# Fitting a nanobody to ribosomal protein uS15

An isoleucine sits on a helix among polar neighbors, with three side chains of the starting nanobody gathered around it. It belongs to our target, small ribosomal subunit protein uS15 from Mycoplasma genitalium.

Target sequence: MKIDKEQIIKAHQLHKNDVGSVQVQISILTDQIKKLTDHLLANKKDFISKRGLYTKVSKRKRLLKYLKERNIETYRDLIKNLNLRG

Starting nanobody: EVQLVESGGGLVQPGGSLRLSCAASGFTLSSYAMSWVRQAPGKGLEWIGVIVASGYTVYNPSLKSLVTISRDNSKNTLYLQMNSLRAEDTATYYCARLNTLPFAPVTLEPDIWGQGTTVTVSS

Predicted complex (target, then binder):
């Protein structure tokens, strides 16, 4: 199978203002935040990972704000399904 | 060795249904975000949807009513259910793993691909 980098990028890019891509990113970040939080509970002196966690939380917050402004129904559904507090 | 193997493709009549399987080996499927992608003959790749580690699914809006992504963690297998198939759904279907390790930047670019399974929708 021959798949080049440009085809991969194109397949995972939706149209401009891509709500689906934002939903996926928020969902992945939520998984990563949970795993990083668990890691830091066991490794409280890992300050590099702690900074990484804060960066991911900030990014998720920005993406949630964008999604809320662009598609409130999708935002509400995502918050409910990911068990987030808005 | 990390592998994804798709199966379940074949010839199906318009209006029919088909379930594709993606068997994962060498890693725990439920620890990663997994994606389905297709490529129609002579066309580029088209994203179908993603299931994330928590089990939440996100679909391409143009396909949302026609497809369902699921998984069976006990069999380490990802599924794609397709309904009301049309000739335009003729394609090679791939499953793919997204690198969603906790320390990595978030990305939508797959790091592991299957070999694909071919679905032909024809009278």
């Amino acid at each position: 199978m021959k798949i080049d980098k440009e085809q991969i990028i194109k397949a995972h890019q939706l149209h401009k203002n891509d709500v689906g891509s934002v939903q996926v990113q928020i969902s992945i970040l939520t998984d990563q935040i949970k795993k990083l939080t668990d890691h830091l509970l066991a490794n409280k002196k890992d300050f590099i990972s702690k900074r990484g966690l804060y960066t991911k939380v900030s990014k998720r917050k920005r993406l949630l704000k964008y999604l809320k402004e662009r598609n409130i129904e999708t935002y509400r559904d995502l918050i409910k399904n990911l068990n987030l507090r808005g | 060795e990390v592998q994804l193997v798709e199966s379940g493709g074949g010839l199906v009549q318009p209006g029919g249904s088909l379930r594709l399987s993606c068997a994962a080996s060498g890693f725990t499927l439920s620890s990663y975000a997994m994606s389905w992608v297709r490529q129609a003959p002579g066309k580029g790749l088209e994203w179908i949807g993603v299931i994330v580690a928590s089990g939440y699914t996100v679909y391409n809006p143009s396909l949302k009513s026609l497809v369902t992504i699921s998984r069976d963690n006990s069999k380490n297998t990802l599924y794609l259910q397709m309904n009301s198939l049309r000739a335009e759904d003729t394609a090679t279907y791939y499953c793919a793993r997204l690198n969603t390790l906790p320390f990595a930047p978030v990305t939508l670019e797959p790091d592991i691909w299957g070999q694909g399974t071919t679905v032909t929708v024809s009278s």

All structures and binding outcomes here are computational estimates, and none has been measured. Numbering is sequential along each chain and follows no antibody scheme. Substituted residues belong to the binder, and the residues they touch belong to the target. Each trial is made from and compared with the working design, the best so far.

## Trial 1: Ala53→Asn, Tyr56→Met, Phe103→Tyr

In the binder's CDR2 loop, Ala53 hydrogen-bonds through its backbone to Asp31, while Tyr56 bonds to Gln23 and rests on Leu78, Asn81 and Leu82. In CDR3, Phe103 touches Leu36, His39 and Ser49. What do asparagine, methionine and tyrosine do here?

Result: Predicted binding is essentially unchanged, so the starting sequence remains the working design. Asn53 bonds to Asp31, Met56 keeps only Leu78, and Tyr103 only Leu36. Some of the original aromatic contacts seem dispensable.

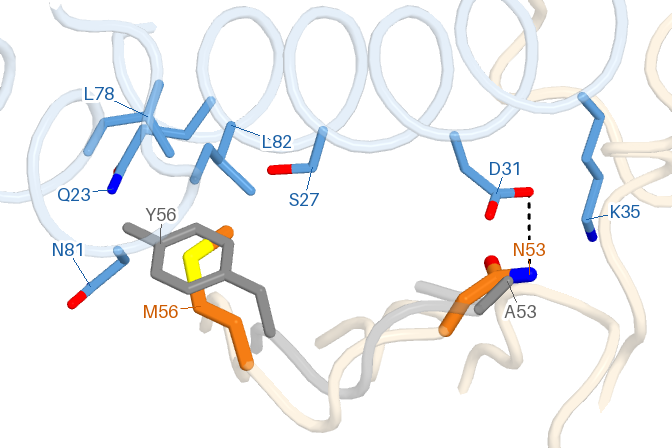
Tyr56→Met and Ala53→Asn near target Gln23, Asp31 and Leu78, with old side chains gray, new ones orange and target residues blue. Here and below, any dashes link polar atoms that lie close in one sampled model; only those that persist from model to model count as bonds in the text.

## Trial 2: Tyr56→Asn, Val106→Asp

Tyr56 covers the patch around Leu82, and Val106 of CDR3 nestles among Gln25, Ile28, Leu29 and Lys59. Can polar replacements serve?

Result: Computed binding goes down, and the pair is dropped. The model finds no reliable placement for the binder. A plausible cause is the cost of burying aspartate's charge beside target Ile28 and Leu29.

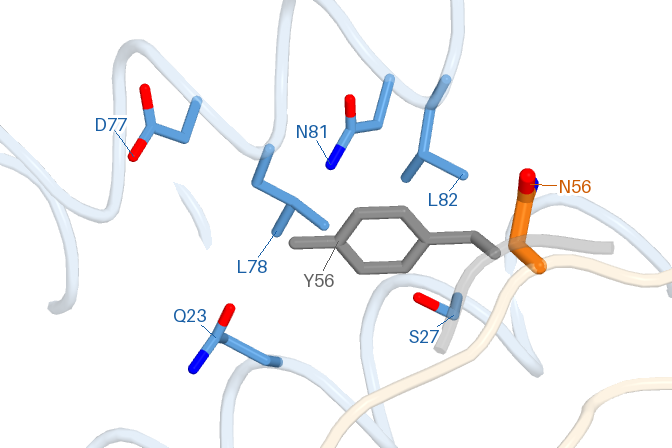
Tyr56→Asn with target Gln23, Leu78, Asn81 and Leu82.

## Trial 3: Tyr56→Leu, Leu98→Val, Leu108→Ser

Tyr56 lies against Leu78, Asn81 and Leu82. In CDR3, Leu98 grazes Ile28, and Leu108 contacts His12, Ser21 and Val24. What happens when all three shrink?

Result: The variant is less likely to bind, by the model, and is set aside. Leu56 keeps Asn81 and Leu82, and Val98 still grazes Ile28, but Ser108 reaches only Val24. Lost nonpolar bulk at 108 is a likely cause.

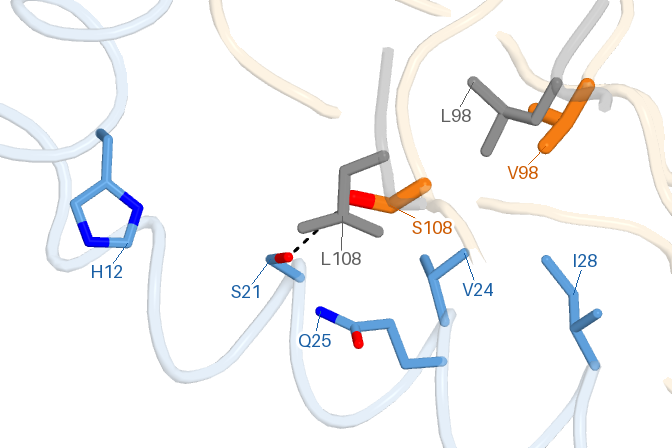
Leu108→Ser and Leu98→Val with target His12, Ser21, Val24 and Ile28.

## Trial 4: Tyr56→Val, Leu101→His

Tyr56 hydrogen-bonds to Gln23 with its side chain, whereas Leu101 of CDR3 bonds to Gln32 with its backbone. Does either side chain matter?

Result: Computed binding holds level, and the working design stays. Val56 touches Asn81 and Leu82. His101 preserves the bond to Gln32, as a backbone interaction often can survive a change of side chain.

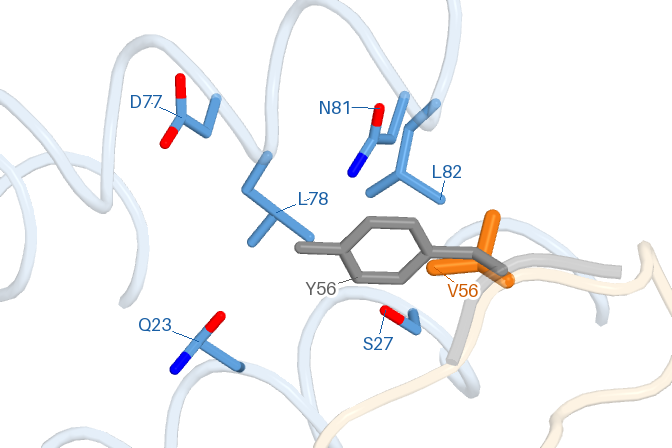
Tyr56→Val beside target Gln23, Asn81 and Leu82.

## Trial 5: Phe103→Asp, Ala104→Gly

Phe103 leans on Leu36, His39 and Ser49, and the backbone of Ala104 bonds to Gln32 and Lys56. How does this stretch of CDR3 take an acid and a flexible glycine?

Result: Predicted binding is about the same, and neither is kept. Asp103 only brushes Leu36 and Lys56, while Gly104 retains the Lys56 bond. New hydrogen bonds from binder Ser54 to target Asp31 may offset the losses, or the phenyl ring may contribute little.

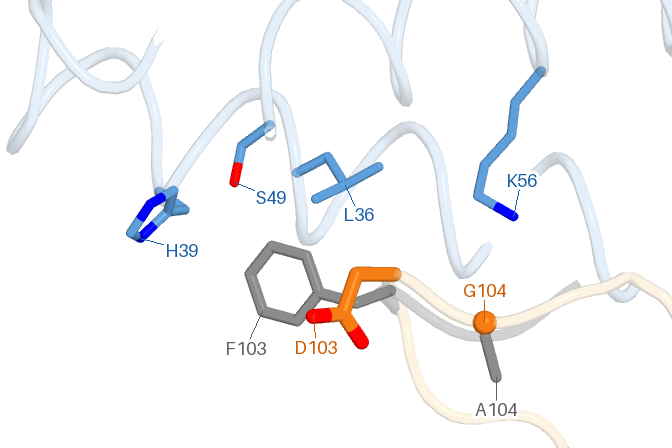
Phe103→Asp and Ala104→Gly with target Leu36, His39, Ser49 and Lys56.

## Trial 6: Thr100→Met, Val106→Tyr

Both CDR3 residues touch Ile28, and Val106 also meets Gln25, Leu29 and Lys59. Is there room for larger side chains?

Result: The pair is computed to be unfavorable and is discarded. Met100 reaches Ile28 and Asp31, but Tyr106 merely skims Gln25, and binder Leu101 and Ala104 lose their bonds to target Gln32. Tyrosine probably cannot fit valine's niche and disturbs the loop.

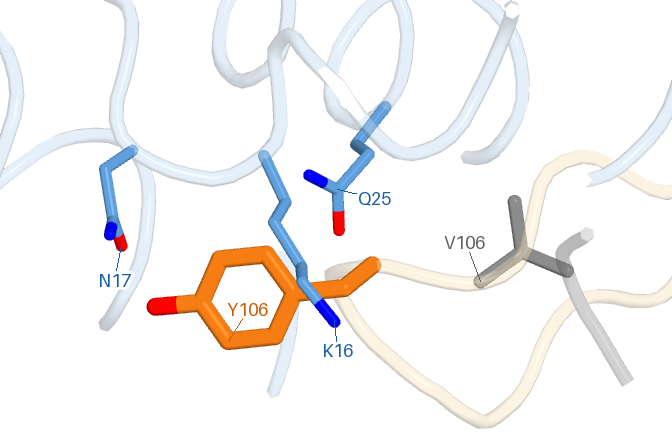
Val106→Tyr near target Lys16, Asn17 and Gln25, with the old binder laid onto the new pose.

## Trial 7: Val50→Met, Ser54→Leu, Leu98→Phe

In CDR2, Val50 sits on Val24, and Ser54 just reaches Asp31 and Leu82. Leu98 lightly meets Ile28. What does extra hydrophobic bulk do?

Result: Computed binding hardly moves, so the working design stands. Met50 stays on Val24, Leu54 touches Lys34 and bonds through its backbone to Asp31, and Phe98 spans His12, Val24 and Ile28. Losses elsewhere, including binder Tyr56's hold on target Gln23 and Leu78, may cancel these gains.

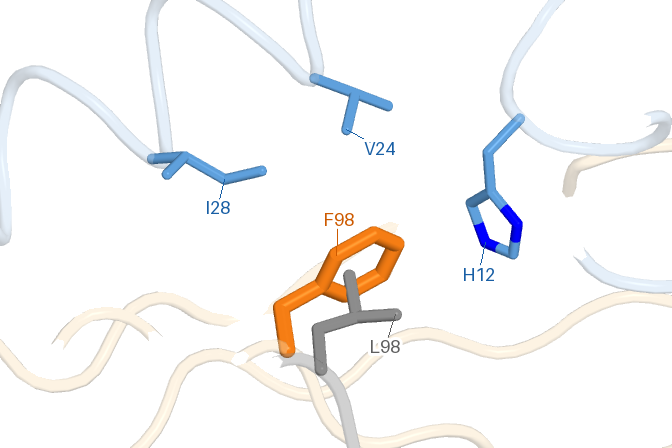
Leu98→Phe with target His12, Val24 and Ile28.

## Trial 8: Tyr56→Phe, Phe103→Glu, Leu108→Ser

Tyr56 offers its hydroxyl to Gln23, Phe103 lies by Leu36, and Leu108 covers His12, Ser21 and Val24. What follows from removing that hydroxyl and making the other two polar?

Result: The set is predicted to impair binding and is not kept. Phe56 still covers the Leu82 patch, Glu103 finds no stable partner, and Ser108 contacts only His12, with a backbone hydrogen bond. Since trial 5 tolerates an acid at 103, suspicion falls on Ser108.

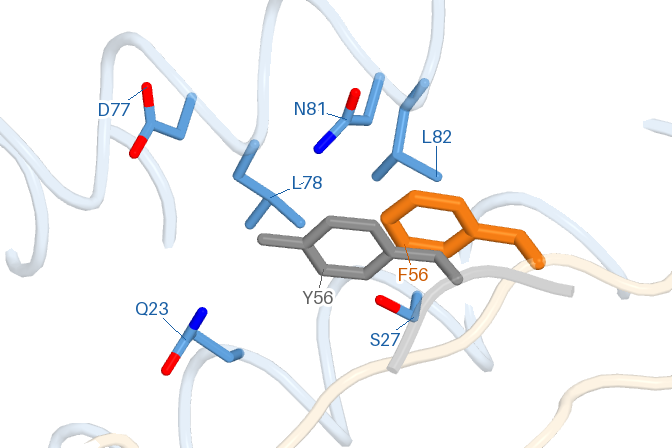
Tyr56→Phe with target Ser27, Leu78, Asn81 and Leu82.

## Trial 9: Tyr56→Gly, Thr100→Leu

Tyr56 touches Gln23 and the Leu82 patch, and Thr100 lies on Ile28. What if the first loses its side chain while the second becomes larger and nonpolar?

Result: Predicted binding is reduced, and the working design stays. No dependable pose emerges, so contacts cannot explain the drop or assign it to either substitution.

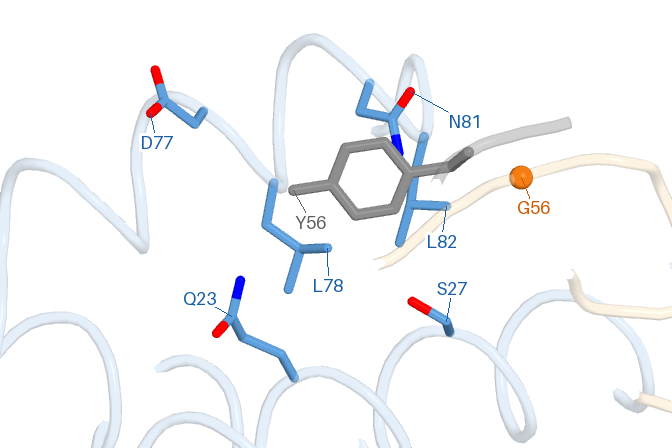
Tyr56→Gly with target Gln23, Leu78 and Leu82.

## Trial 10: Tyr56→His, Leu101→His

Tyr56 spans Gln23 and the Leu82 patch, and Leu101 makes its backbone bond to Gln32. How do two histidines fare?

Result: The variant is about as likely to bind, by the model, and is not adopted. His56 touches Asn81 and Leu82, and His101 keeps the backbone bond. As in trial 4, both positions appear permissive.

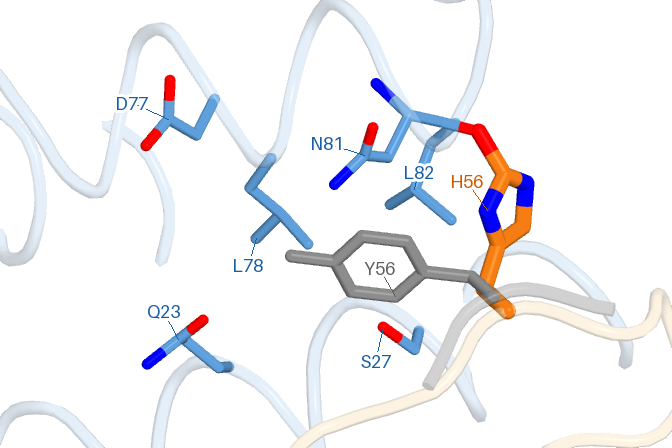
Tyr56→His near target Gln23, Asn81 and Leu82.

## Trial 11: Ala53→Asn, Pro102→Tyr

Ala53 meets Asp31, and Pro102 of CDR3 rests against Lys35 and Leu36. What do an amide and a broad aromatic ring change?

Result: Predicted binding is practically unchanged, and neither carries forward. Asn53 touches Asp31 without a hydrogen bond, while Tyr102 adds Gln32 and His39. The wider coverage may be balanced by losses such as binder Ser31's bond to target Lys35.

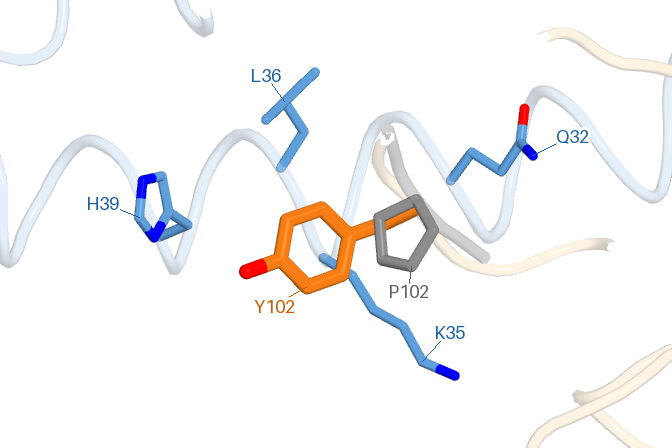
Pro102→Tyr with target Gln32, Lys35, Leu36 and His39.

## Trial 12: Ser35→Gln, Leu108→Tyr, Pro110→Leu

Ser35 of CDR1 grazes His12, which Leu108 and Pro110 both contact. Leu108 also meets Ser21 and Val24, and Pro110 meets Ile8. How do bigger residues suit this histidine's surroundings?

Result: Computed binding goes down, and the set is dropped. Gln35 hydrogen-bonds to His12 and Tyr108 to Ser21, while Leu110 keeps only Ile8. The contacts give no clear explanation, though new hydrogen bonds do not always repay the cost of displacing water.

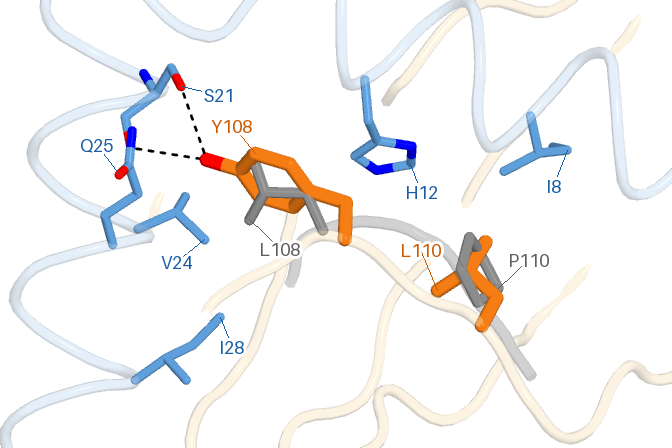
Leu108→Tyr and Pro110→Leu with target Ile8, His12, Ser21 and Val24.

## Trial 13: Val50→Ile, Ser54→Thr

Val50 contacts Val24, and Ser54 is at the fringe of Asp31 and Leu82. Does one more carbon on each register?

Result: The pair is computed to be roughly neutral, leaving the working design in place. Ile50 still touches Val24, and Thr54 only brushes Leu82. Neither appears to find new surface.

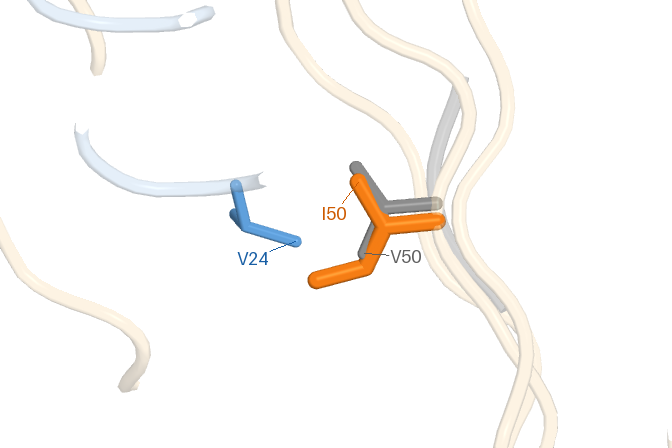
Val50→Ile beside target Val24.

## Trial 14: Val50→Arg, Leu108→Ser

Val50 and Leu108 meet Val24 from different loops. Can a charged and a polar side chain take over?

Result: Predicted binding is sharply reduced, and the variant is discarded. The model cannot settle on a pose. Arginine probably forces a bulky charge against nonpolar target Val24, compounding the packing lost with serine at 108.

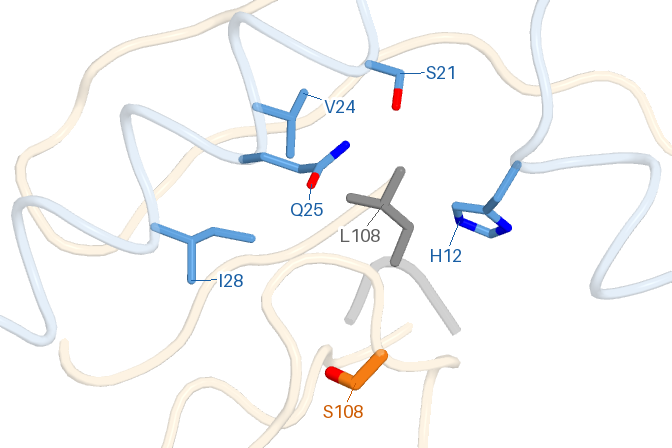
Leu108→Ser near target His12, Ser21 and Val24, with the variant laid onto the earlier design's pose.

## Trial 15: Ser31→Gly, Glu109→Arg

Ser31 of CDR1 bonds through its backbone to Lys35, and Glu109 of CDR3 skims Lys5 and Ile8. What comes of trimming one and reversing the other's charge?

Result: Computed binding stays about level, and neither is retained. Gly31 only grazes Lys35, and Arg109 rests on Ile9. Both positions seem peripheral.

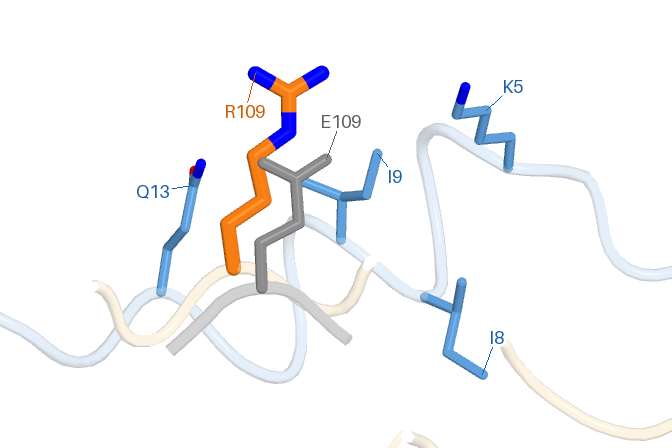
Glu109→Arg with target Lys5, Ile8, Ile9 and Gln13.

## Trial 16: Phe103→Lys, Leu108→Ile

Phe103 contacts Leu36, His39 and Ser49, and Leu108 contacts His12, Ser21 and Val24. What do a positive charge and a differently branched hydrocarbon do?

Result: The pair is predicted to improve binding, and both enter the working design. Lys103 forms a salt bridge with Asp46 in a target loop, while Ile108 keeps His12 and Val24. The new charge pair is a plausible reason, although neither substitution is tested alone.

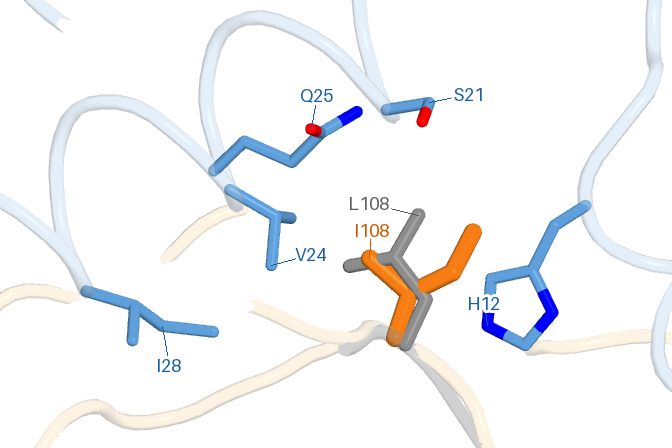
Leu108→Ile with target His12, Ser21 and Val24.

## Trial 17: Val52→Ile, Thr57→Ile

In CDR2, Val52 touches Ser27, and Thr57 has no consistent partner. Do two isoleucines make a difference?

Result: Computed binding goes up, and both carry forward. Ile52 extends across Ser27, Ile28 and Asp31, while Ile57 still lacks a steady contact. Broader packing at 52 may outweigh the backbone bonds to target Asp31 lost by binder Ala53 and Ser54, but an indirect effect of Ile57 remains possible.

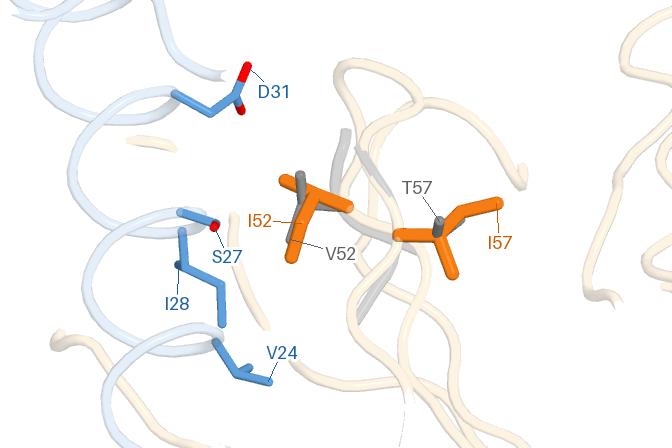
Val52→Ile and Thr57→Ile with target Ser27, Ile28 and Asp31.

## Trial 18: Thr100→Asp, Lys103→Asp, Ile108→Leu

Thr100 now touches Ile28 and bonds through its backbone to Gln32. Lys103 pairs with Asp46, and Ile108 covers His12 and Val24. How do two acids and a return to leucine fare?

Result: The variant is far less likely to bind, by the model, and is dropped. Asp100 forms a salt bridge with Lys35 but lies near the like-charged Asp31. Leu108 packs broadly, while Asp103 has no stable partner. Losing the Asp46 bridge while adding negative charge to the loop is a likely cause.

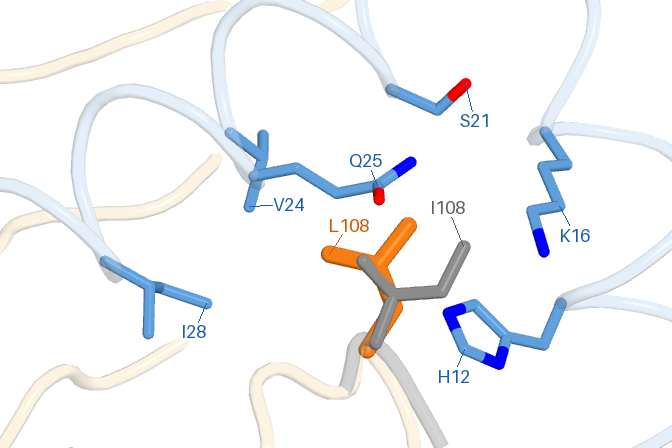
Ile108→Leu with target His12, Ser21, Val24 and Gln25.

## Trial 19: Tyr56→Gly, Thr100→Asp, Val106→Ile

Tyr56 lies on Ser27 and the Leu82 patch, Thr100 meets Ile28 and Gln32, and Val106 sits among Gln25, Ile28, Leu29 and Lys59. What results from removing the ring, adding an acid and extending the valine?

Result: Predicted binding is improved, and all three join the working design. The pose shifts. Gly56 scarcely reaches Asn81 and Leu82, Asp100 pairs with Lys35 despite nearby Asp31, and Ile106 keeps all of valine's partners. Binder Trp47 gains target Gln23, and binder Ile52 gains target Leu82.

Isoleucine may fill its niche more fully, and losing the ring may let the binder resettle. Gly56 and Asp100 each appear in an unfavorable variant too, so the credit belongs to the combination.

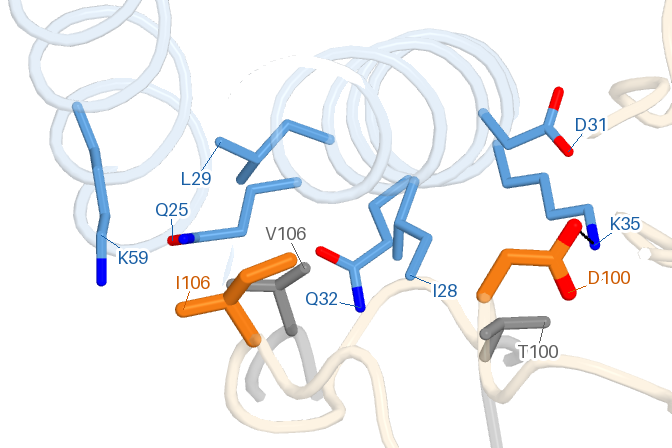
Val106→Ile and Thr100→Asp with target Ile28, Leu29, Asp31 and Lys35.

## What the target wants from a binder

The best design comes from trial 19 and is predicted to bind far better than the start, with a confidently modelled interface. It carries Val52→Ile, Tyr56→Gly, Thr57→Ile, Thr100→Asp, Phe103→Lys, Val106→Ile and Leu108→Ile.

Final nanobody: EVQLVESGGGLVQPGGSLRLSCAASGFTLSSYAMSWVRQAPGKGLEWIGVIIASGGIVYNPSLKSLVTISRDNSKNTLYLQMNSLRAEDTATYYCARLNDLPKAPITIEPDIWGQGTTVTVSS

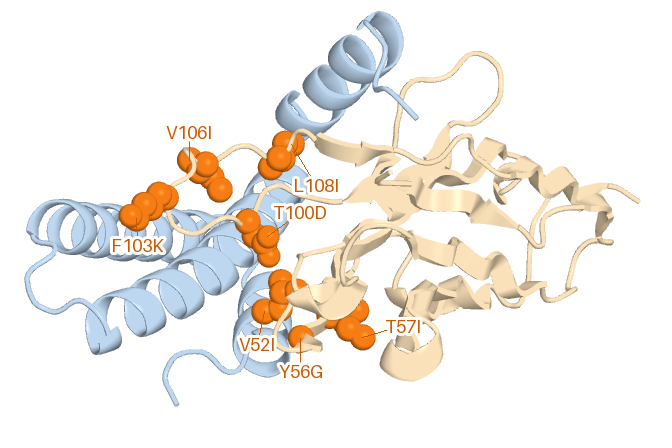
The final complex, with the target pale blue, the binder pale orange and side chains that differ from the start as orange spheres.

The predictions favor medium-sized aliphatic side chains against the target's helices: binder Ile106 on target Ile28 and Leu29, binder Val50 and Ile108 on target Val24, and binder Ile52 across target Ser27, Asp31 and Leu82.

Around this core they favor complementary charges, pairing binder Lys103, Asp100 and framework Lys64 with target Asp46, Lys35 and Asp77, respectively. Backbone hydrogen bonds complete the fit, from binder positions 101 and 104 to target Gln32 and, in the final pose, from binder Ile57 and Tyr59 to target Asn81 and Gln23. Binder position 56 needs no aromatic ring.

The predictions disfavor binders with aspartate or tyrosine at 106, serine or tyrosine at 108, arginine at 50, or an acid replacing Lys103, though each is seen only alongside other substitutions. Overall, they favor a snug nonpolar center, with charges placed where an opposite charge is within reach.